# Nanobody replacements against TATA-box-binding protein from Saprolegniaceae

Target, TATA-box-binding protein: MELTIVNMVGSGSLENKFVLSEVVAKTGKRAELIPKKNCVLLKLTNPRASAMLFPSGKLVVTGASTEDMLKAAAQKCTQILKSLKFHVGLMHFRLENVIGRADANFRILLEELSLAHPDITTYEPELYPALIYRMPRPKVHILIFVSGKVVFTGSRDARDLREACYLISPILEQFRDSKLPNADHHIGHAFETATPRD

Starting nanobody (both chains are numbered sequentially): QVQLVESGGGLVQPGGSLRLSCAASGITDIVLFMGWYRQAPGKQRELVARSRRSGYTNYADSVKGRFTISRDNDKSTVYLQMNSLKPEDTAVYYCNIEEFDPPRLLITDSWGQGTQVTVSS

The two are predicted to dock like this:
Amino acid sequence: MELTIVNMVGSGSLENKFVLSEVVAKTGKRAELIPKKNCVLLKLTNPRASAMLFPSGKLVVTGASTEDMLKAAAQKCTQILKSLKFHVGLMHFRLENVIGRADANFRILLEELSLAHPDITTYEPELYPALIYRMPRPKVHILIFVSGKVVFTGSRDARDLREACYLISPILEQFRDSKLPNADHHIGHAFETATPRD
Amino acid sequence: QVQLVESGGGLVQPGGSLRLSCAASGITDIVLFMGWYRQAPGKQRELVARSRRSGYTNYADSVKGRFTISRDNDKSTVYLQMNSLKPEDTAVYYCNIEEFDPPRLLITDSWGQGTQVTVSS
């Protein structure tokens, strides 16, 4: 099973506070106020990324698949704000989370998997369609869908995700659904890439 | 924000019983586990008991048969019935909740302030 890094989340401080409405007013069509998150969303190009700016001066950047591109996006966001006459400087930028995906290419007996590992799994499909597997070593959160789609998250280190992918593969094989199902298949069996959040 | 309010701690003689309660408020995400941890002076915090929403329970070996975790999902409350208490059970007991945030794909822990249980002859 082959892991692909699909997203990274980083955060830092711009070392100043903001009135979000003022940021939107000065930035224009590249900025969107997100009231539910109490932030401004900035869409960036070259590199392509999304940045979330908070009143406290916290900056959260996502949408890059490498740390270098993530930092470059944070620096670009800082320069845009400087060009709009905000007094800012980027400090303490760090990687917060790495998100990867893989595909087992077979259906998985999620209820049986949950029963075999009851202390580290949760499977409540009425609340969320994936089984949540909390691997303790490495510490990684693994979302397992009936379709065989798999998401890895909850670490600051892509090497942890690669190791978790290696370790979970034989467990998924043990719970392979080899029966040809005469079952109703929902579109919701597939996973979508996570959206950035604070 | 999740807030956890513990109650039911106190001083008890060996062989006695206590019932701890933890009321949770401000839950906005999917609850994975609710439970109890304890920390004795000079020791690391350890699991006592925890429960999944769907009924699975897990107990530390040292408390099996003496302690019982239960939940009231309607009140978002978890209980710990502690019977046959021993001096070794003396600790601060912490309520814990684990939540899954689907938009962030992250699991987070929330903790109460703790309640003191003292078993003393």
């Amino acid at each position: 099973m082959e892991l692909t890094i699909v997203n990274m989340v980083g955060s830092g401080s711009l070392e100043n506070k903001f009135v979000l409405s003022e940021v939107v007013a000065k930035t224009g069509k590249r900025a969107e106020l997100i009231p539910k998150k109490n932030c401004v969303l900035l869409k960036l190009t070259n590199p392509r990324a999304s940045a979330m700016l908070f009143p406290s001066g916290k900056l959260v950047v996502t949408g890059a698949s490498t740390e270098d591109m993530l930092k470059a996006a944070a620096q670009k966001c800082t320069q845009i704000l400087k060009s709009l006459k905000f007094h800012v400087g980027l400090m303490h930028f760090r990687l917060e989370n790495v998100i990867g995906r893989a595909d087992a290419n077979f259906r998985i007996l999620l209820e049986e998997l949950s029963l075999a590992h009851p202390d580290i799994t949760t499977y409540e499909p009425e609340l969320y369609p994936a089984l949540i597997y909390r691997m303790p070593r490495p510490k990684v959160h693994i979302l397992i869908f009936v379709s065989g789609k798999v998401v890895f998250t909850g670490s600051r280190d892509a090497r942890d995700l690669r190791e978790a992918c290696y370790l979970i593969s034989p467990i998924l094989e043990q719970f392979r659904d080899s029966k040809l199902p005469n079952a109703d298949h929902h579109i919701g069996h597939a996973f979508e890439t996570a959206t950035p959040r604070d | 924000q999740v807030q956890l309010v513990e109650s039911g701690g106190g001083l008890v003689q060996p062989g006695g019983s206590l019932r701890l309660s933890c009321a949770a408020s401000g839950i906005t995400d999917i609850v994975l586990f609710m439970g109890w941890y304890r920390q004795a002076p000079g020791k690391q915090r350890e699991l006592v008991a925890r429960s999944r929403r769907s009924g699975y329970t897990n107990y530390a070996d040292s408390v099996k048969g003496r302690f019982t975790i239960s939940r009231d999902n309607d009140k978002s409350t978890v209980y710990l019935q502690m019977n046959s208490l021993k001096p070794e059970d003396t600790a601060v007991y912490y309520c814990n909740i684990e939540e899954f945030d689907p938009p962030r794909l992250l699991i987070t822990d929330s903790w109460g302030q703790g309640t003191q249980v003292t078993v003393s002859s």

Every structure and binding outcome here was computed, and none was measured.

## I30Y and R53G

In CDR1, I30 lay against target L127 and Y128, while R53 in CDR2 formed a salt bridge with target E124. Replacing both was predicted to destabilize the complex. Y30 reached further, adding target T122, I132 and a hydrogen bond to the E124 backbone, but G53 only grazed E124. The lost salt bridge may have outweighed those gains. The starting design remained the template.

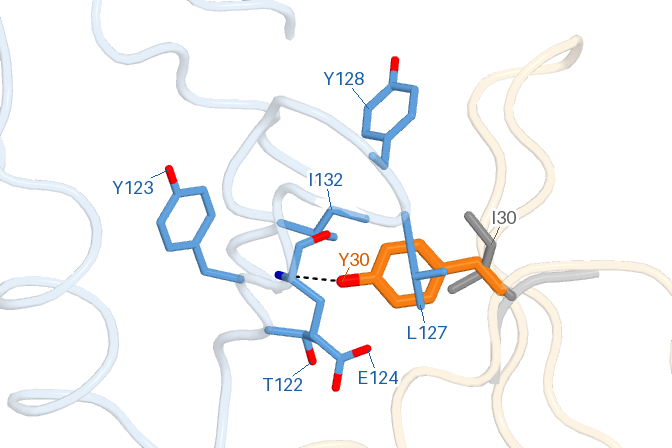
I30Y beside target E124, L127 and Y128, with the old side chain gray, the new one orange and target residues blue. Only one of the repeated predictions is pictured each time, with dashes for its possible hydrogen bonds; the description keeps to bonds found in a majority of the models.

## I30V

This mutant shortened I30, the neighbor of target L127 and Y128, by one carbon. The predicted effect was negative. Valine hardly reached either residue, suggesting that isoleucine's extra length was useful here.

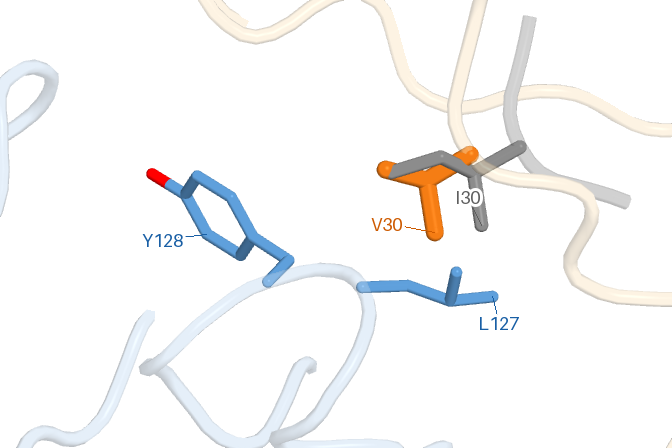
I30V with target L127 and Y128.

## P102F and R104V

In CDR3, P102 rested on target Y128, and R104 brushed target N97 and D198. The pair of replacements was predicted to destabilize the complex. F102 retained Y128, V104 met target V9, and their backbones hydrogen-bonded to target K37 and N97, respectively. However, binder I30 lost target L127 and binder L32 lost target I132, so the new contacts may have come at CDR1's expense.

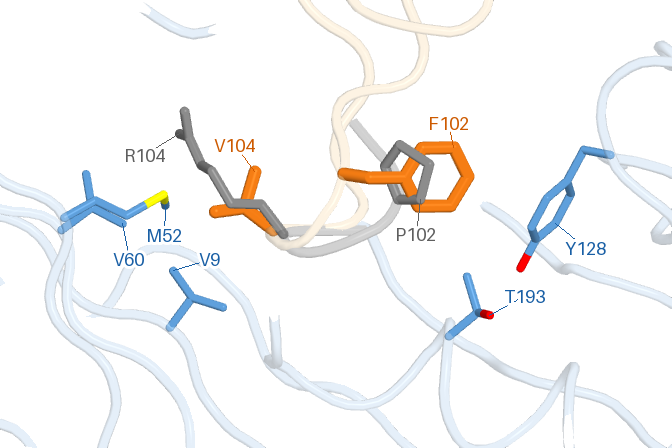
R104V and P102F near target V9 and Y128, with the old binder laid onto the new pose.

## R52T

R52 in CDR2 touched target P118 and hydrogen-bonded to target S114 and the T121 backbone. Threonine had a negative predicted effect. It made no consistent contact, probably because it was too short to reach the target in this pose.

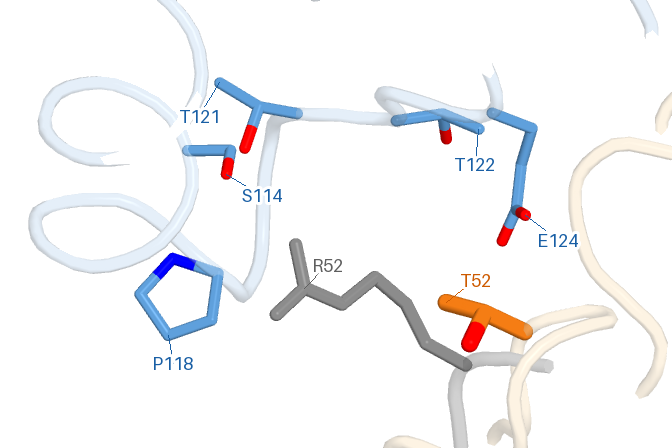
R52T with target S114, P118 and T121.

## R53G and F100I

R53 paired with target E124, while the F100 ring in CDR3 sat among target Y128, I132 and L143. This mutant was predicted to destabilize the complex severely, and it could not be placed reliably on the target. Removing a salt bridge while shrinking a hydrophobic anchor plausibly cost too much, though their shares could not be separated.

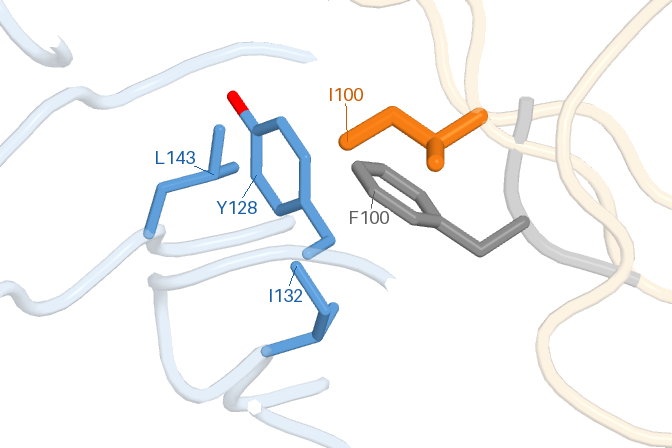
F100I with target Y128, I132 and L143.

## L32N

L32 in CDR1 nestled against target T122 and I132. With asparagine, the predicted effect was negative. N32 only skimmed those residues and target R134. A polar amide was probably a poor substitute for leucine against the greasy I132 side chain.

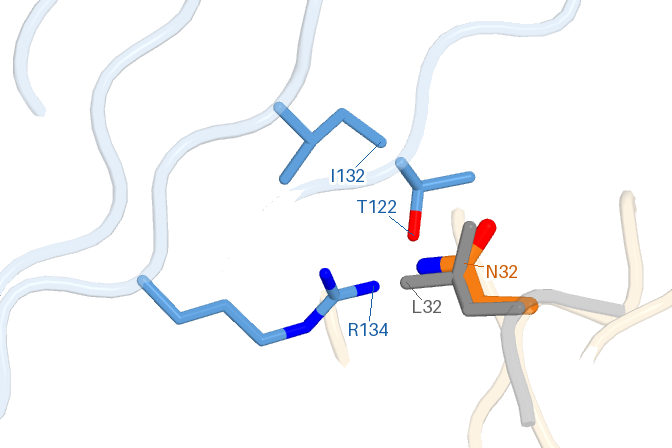
L32N with target T122, I132 and R134.

## F33Y and I107V

F33 in CDR1 leaned on target R134, and I107 in CDR3 touched both R134 and target H141. Together, the replacements were predicted to stabilize the complex, and this mutant became the template.

The pose shifted. Y33 kept R134 and gained a hydrogen bond to the target I120 backbone, while V107 kept H141 and made a backbone hydrogen bond to target N97. Tyrosine can add a polar attachment without sacrificing the ring, but either replacement could have driven the improvement.

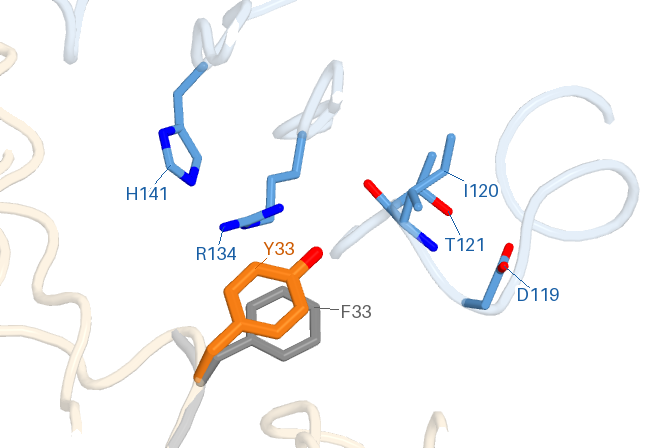
F33Y near target I120 and R134, with the old binder laid onto the new pose.

## T28K, R53S, D101R and V107I

In the new template, T28 touched target K36, and R53 and D101 formed salt bridges with target E124 and K37, respectively. V107 engaged target N97 and H141. The predicted effect was strongly negative, and no dependable pose emerged. Charge offered a possible explanation: both salt-bridging side chains were gone, and positive ones were introduced where the template faced target lysines.

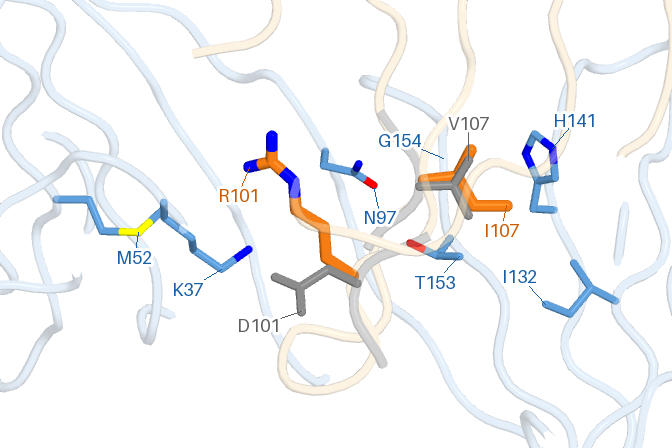
V107I and D101R near target K37, N97 and H141, with the mutant laid onto the template's pose.

## I30F, R53Y, L105R and L106S

I30 and R53 both touched target L127, and R53 also paired with E124. In CDR3, L105 lay on target L143 and V151, with a backbone hydrogen bond to T153, and L106 met target V9, N97 and I99. These replacements were predicted to destabilize the complex greatly.

In a shifted pose, F30, Y53 and R105 kept their neighbors, but the E124 salt bridge vanished and S106 scarcely reached the target. R105 also brought a charge to a hydrophobic strand surface, so similar contacts may have concealed poorer chemistry.

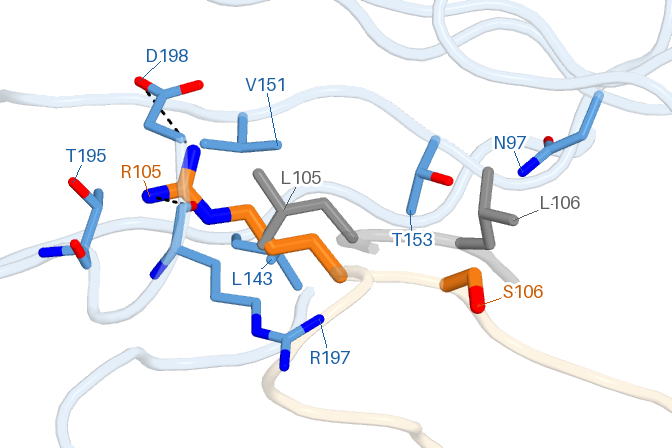
L105R and L106S with target N97, L143, V151 and T153.

## Y33F and D101Y

Y33 contacted target R134 and the I120 backbone, while D101 paired with target K37. The predicted effect was negative. F33 touched target D119 and R134 but lacked the hydrogen bond, and Y101 only brushed K37. Either lost polar interaction could have accounted for the decline.

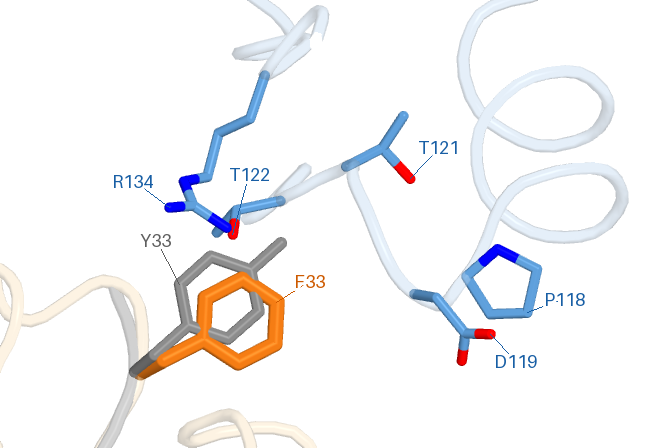
Y33F near target D119 and R134, with the old binder laid onto the new pose.

## R52T with Y33 and V107 present

R52 now lay against target P118 and T121 and hydrogen-bonded to both backbones. This time, threonine was predicted to stabilize the complex, and the mutant became the template.

T52 touched target D119, binder L32 regained target T122, and binder Y33 settled against target I120. With Y33 attached to this target loop, a smaller neighbor may have allowed a closer fit. The same replacement thus had opposite predicted effects on different templates.

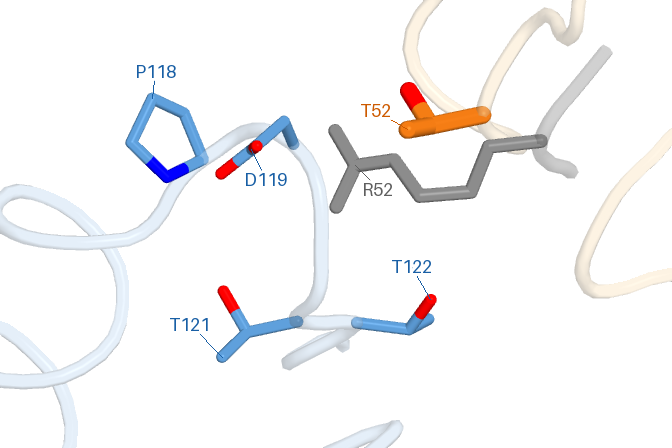
R52T with target P118, D119, T121 and T122.

## D29Q, N58V, P103G and D109E

D29 in CDR1 and D109 in CDR3 formed salt bridges with target K37 and K139, respectively. N58 in CDR2 had no regular partner, and P103 in CDR3 grazed target T193. The predicted effect was positive, and all four replacements were carried into the template.

V58 gained contact with target D119, and E109 preserved the K139 bridge, whereas Q29 and G103 made no lasting contacts. Broader coverage of the D119 loop may have helped, but no replacement was tested alone.

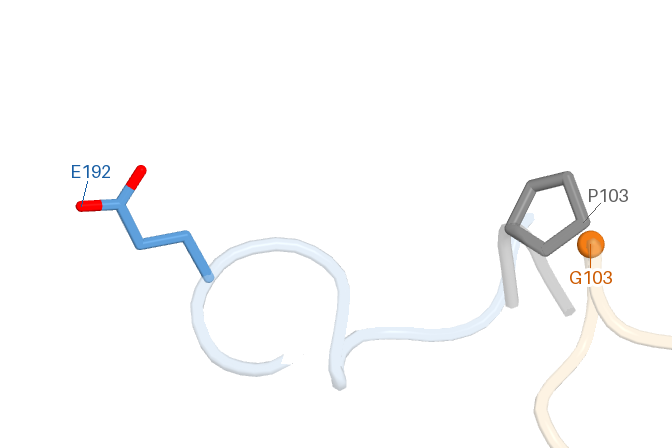
P103G with target E192.

## Y33V and E109L

Y33 lay against target I120 and R134 and hydrogen-bonded to the I120 backbone, while E109 paired with target K139. A large destabilization of the complex was predicted. V33 barely reached R134, and L109 had no consistent partner. Small or nonpolar side chains apparently could not replace the ring, hydroxyl and charge.

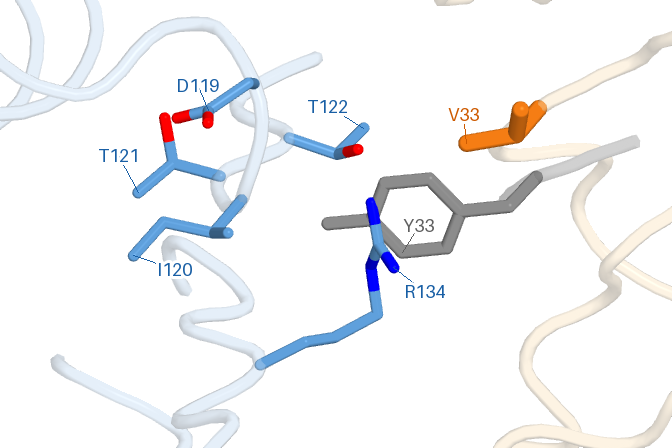
Y33V with target I120 and R134.

## L32R

L32 again sat against target T122 and I132. Arginine's predicted effect was strongly negative. R32 kept I132 and hydrogen-bonded to T122, but neighboring binder Y33 lost its hold on target I120 and R134. The long, charged side chain probably displaced Y33. Like L32N, this favored a compact hydrophobic residue here.

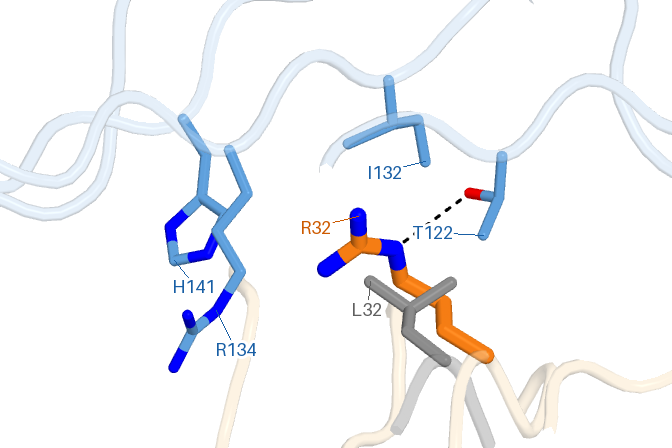
L32R with target T122, I132 and R134.

## Y33V and L106D

Y33 engaged target I120 and R134, whereas L106 by now only skimmed target N97, T153 and G154. The mutant was predicted to destabilize the complex. D106 gained a hydrogen bond to N97, but V33 again hardly reached R134. The milder decline than with Y33V and E109L might reflect that new bond or the retention of E109.

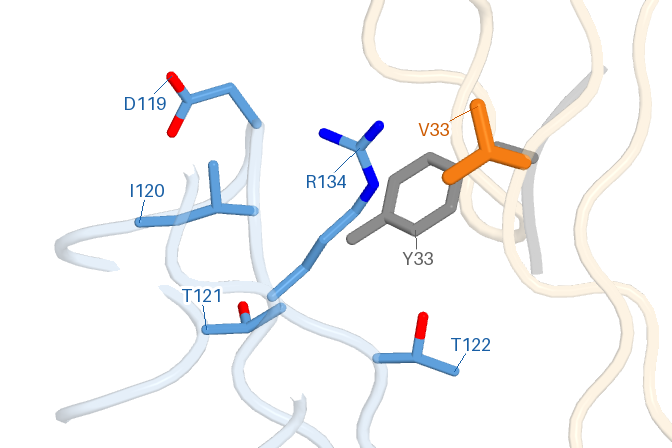
Y33V with target D119, I120 and R134.

## L32Y, Y56L, P102I and L105F

L32 touched target T122 and I132, Y56 in CDR2 covered target P118 and D119, and P102 rested on target Y128. L105 met target L143 and the T153 backbone. The predicted effect was sharply negative, and the mutant's position on the target was uncertain. Reshaping so many contacting side chains may have spoiled the fit, but the individual causes were unresolved.

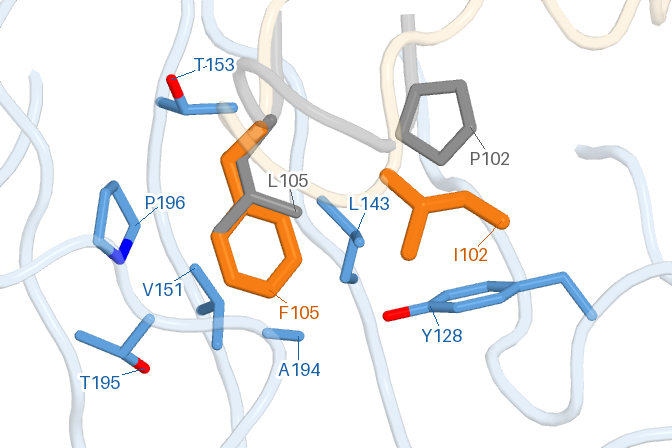
L105F and P102I with target Y128, L143 and T153.

## The final design

The best design carried D29Q, F33Y, R52T, N58V, P103G, I107V and D109E. Its interface was modelled with confidence, and it was predicted to form a far more stable complex than the starting nanobody.

Final nanobody: QVQLVESGGGLVQPGGSLRLSCAASGITQIVLYMGWYRQAPGKQRELVARSTRSGYTVYADSVKGRFTISRDNDKSTVYLQMNSLKPEDTAVYYCNIEEFDPGRLLVTESWGQGTQVTVSS

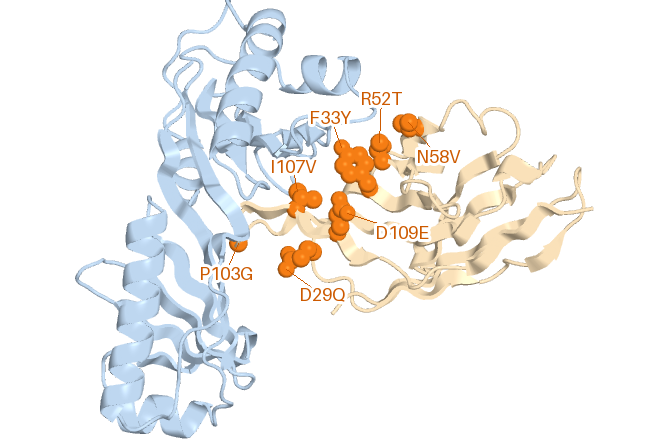
The final complex, with the target pale blue, the binder pale orange and side chains that differ from the start as orange spheres.

## What this target wants from a binder

The predictions favored hydrophobic coverage of target Y128, I132 and L143, supplied by binder L32, F100, P102 and L105. Position 32 had the clearest evidence, since both polar and charged single replacements fared worse than leucine. Along the target loop from P118 to T122, the favored arrangement was tyrosine at binder 33, hydrogen-bonding to the I120 backbone, with T52, Y56 and V58 around target D119. Threonine at 52 helped only with Y33 and V107 present.

Favored designs also matched charges, pairing binder R53 with target E124, E98 with target R134, and an acidic residue at 109 with target K139. The predictions argued against shortening I30 in the starting pose and, less directly because other replacements accompanied them, against removing R53, shrinking Y33 or F100, or placing a charge at 105. They did not favor new contacts that came at the cost of these anchors.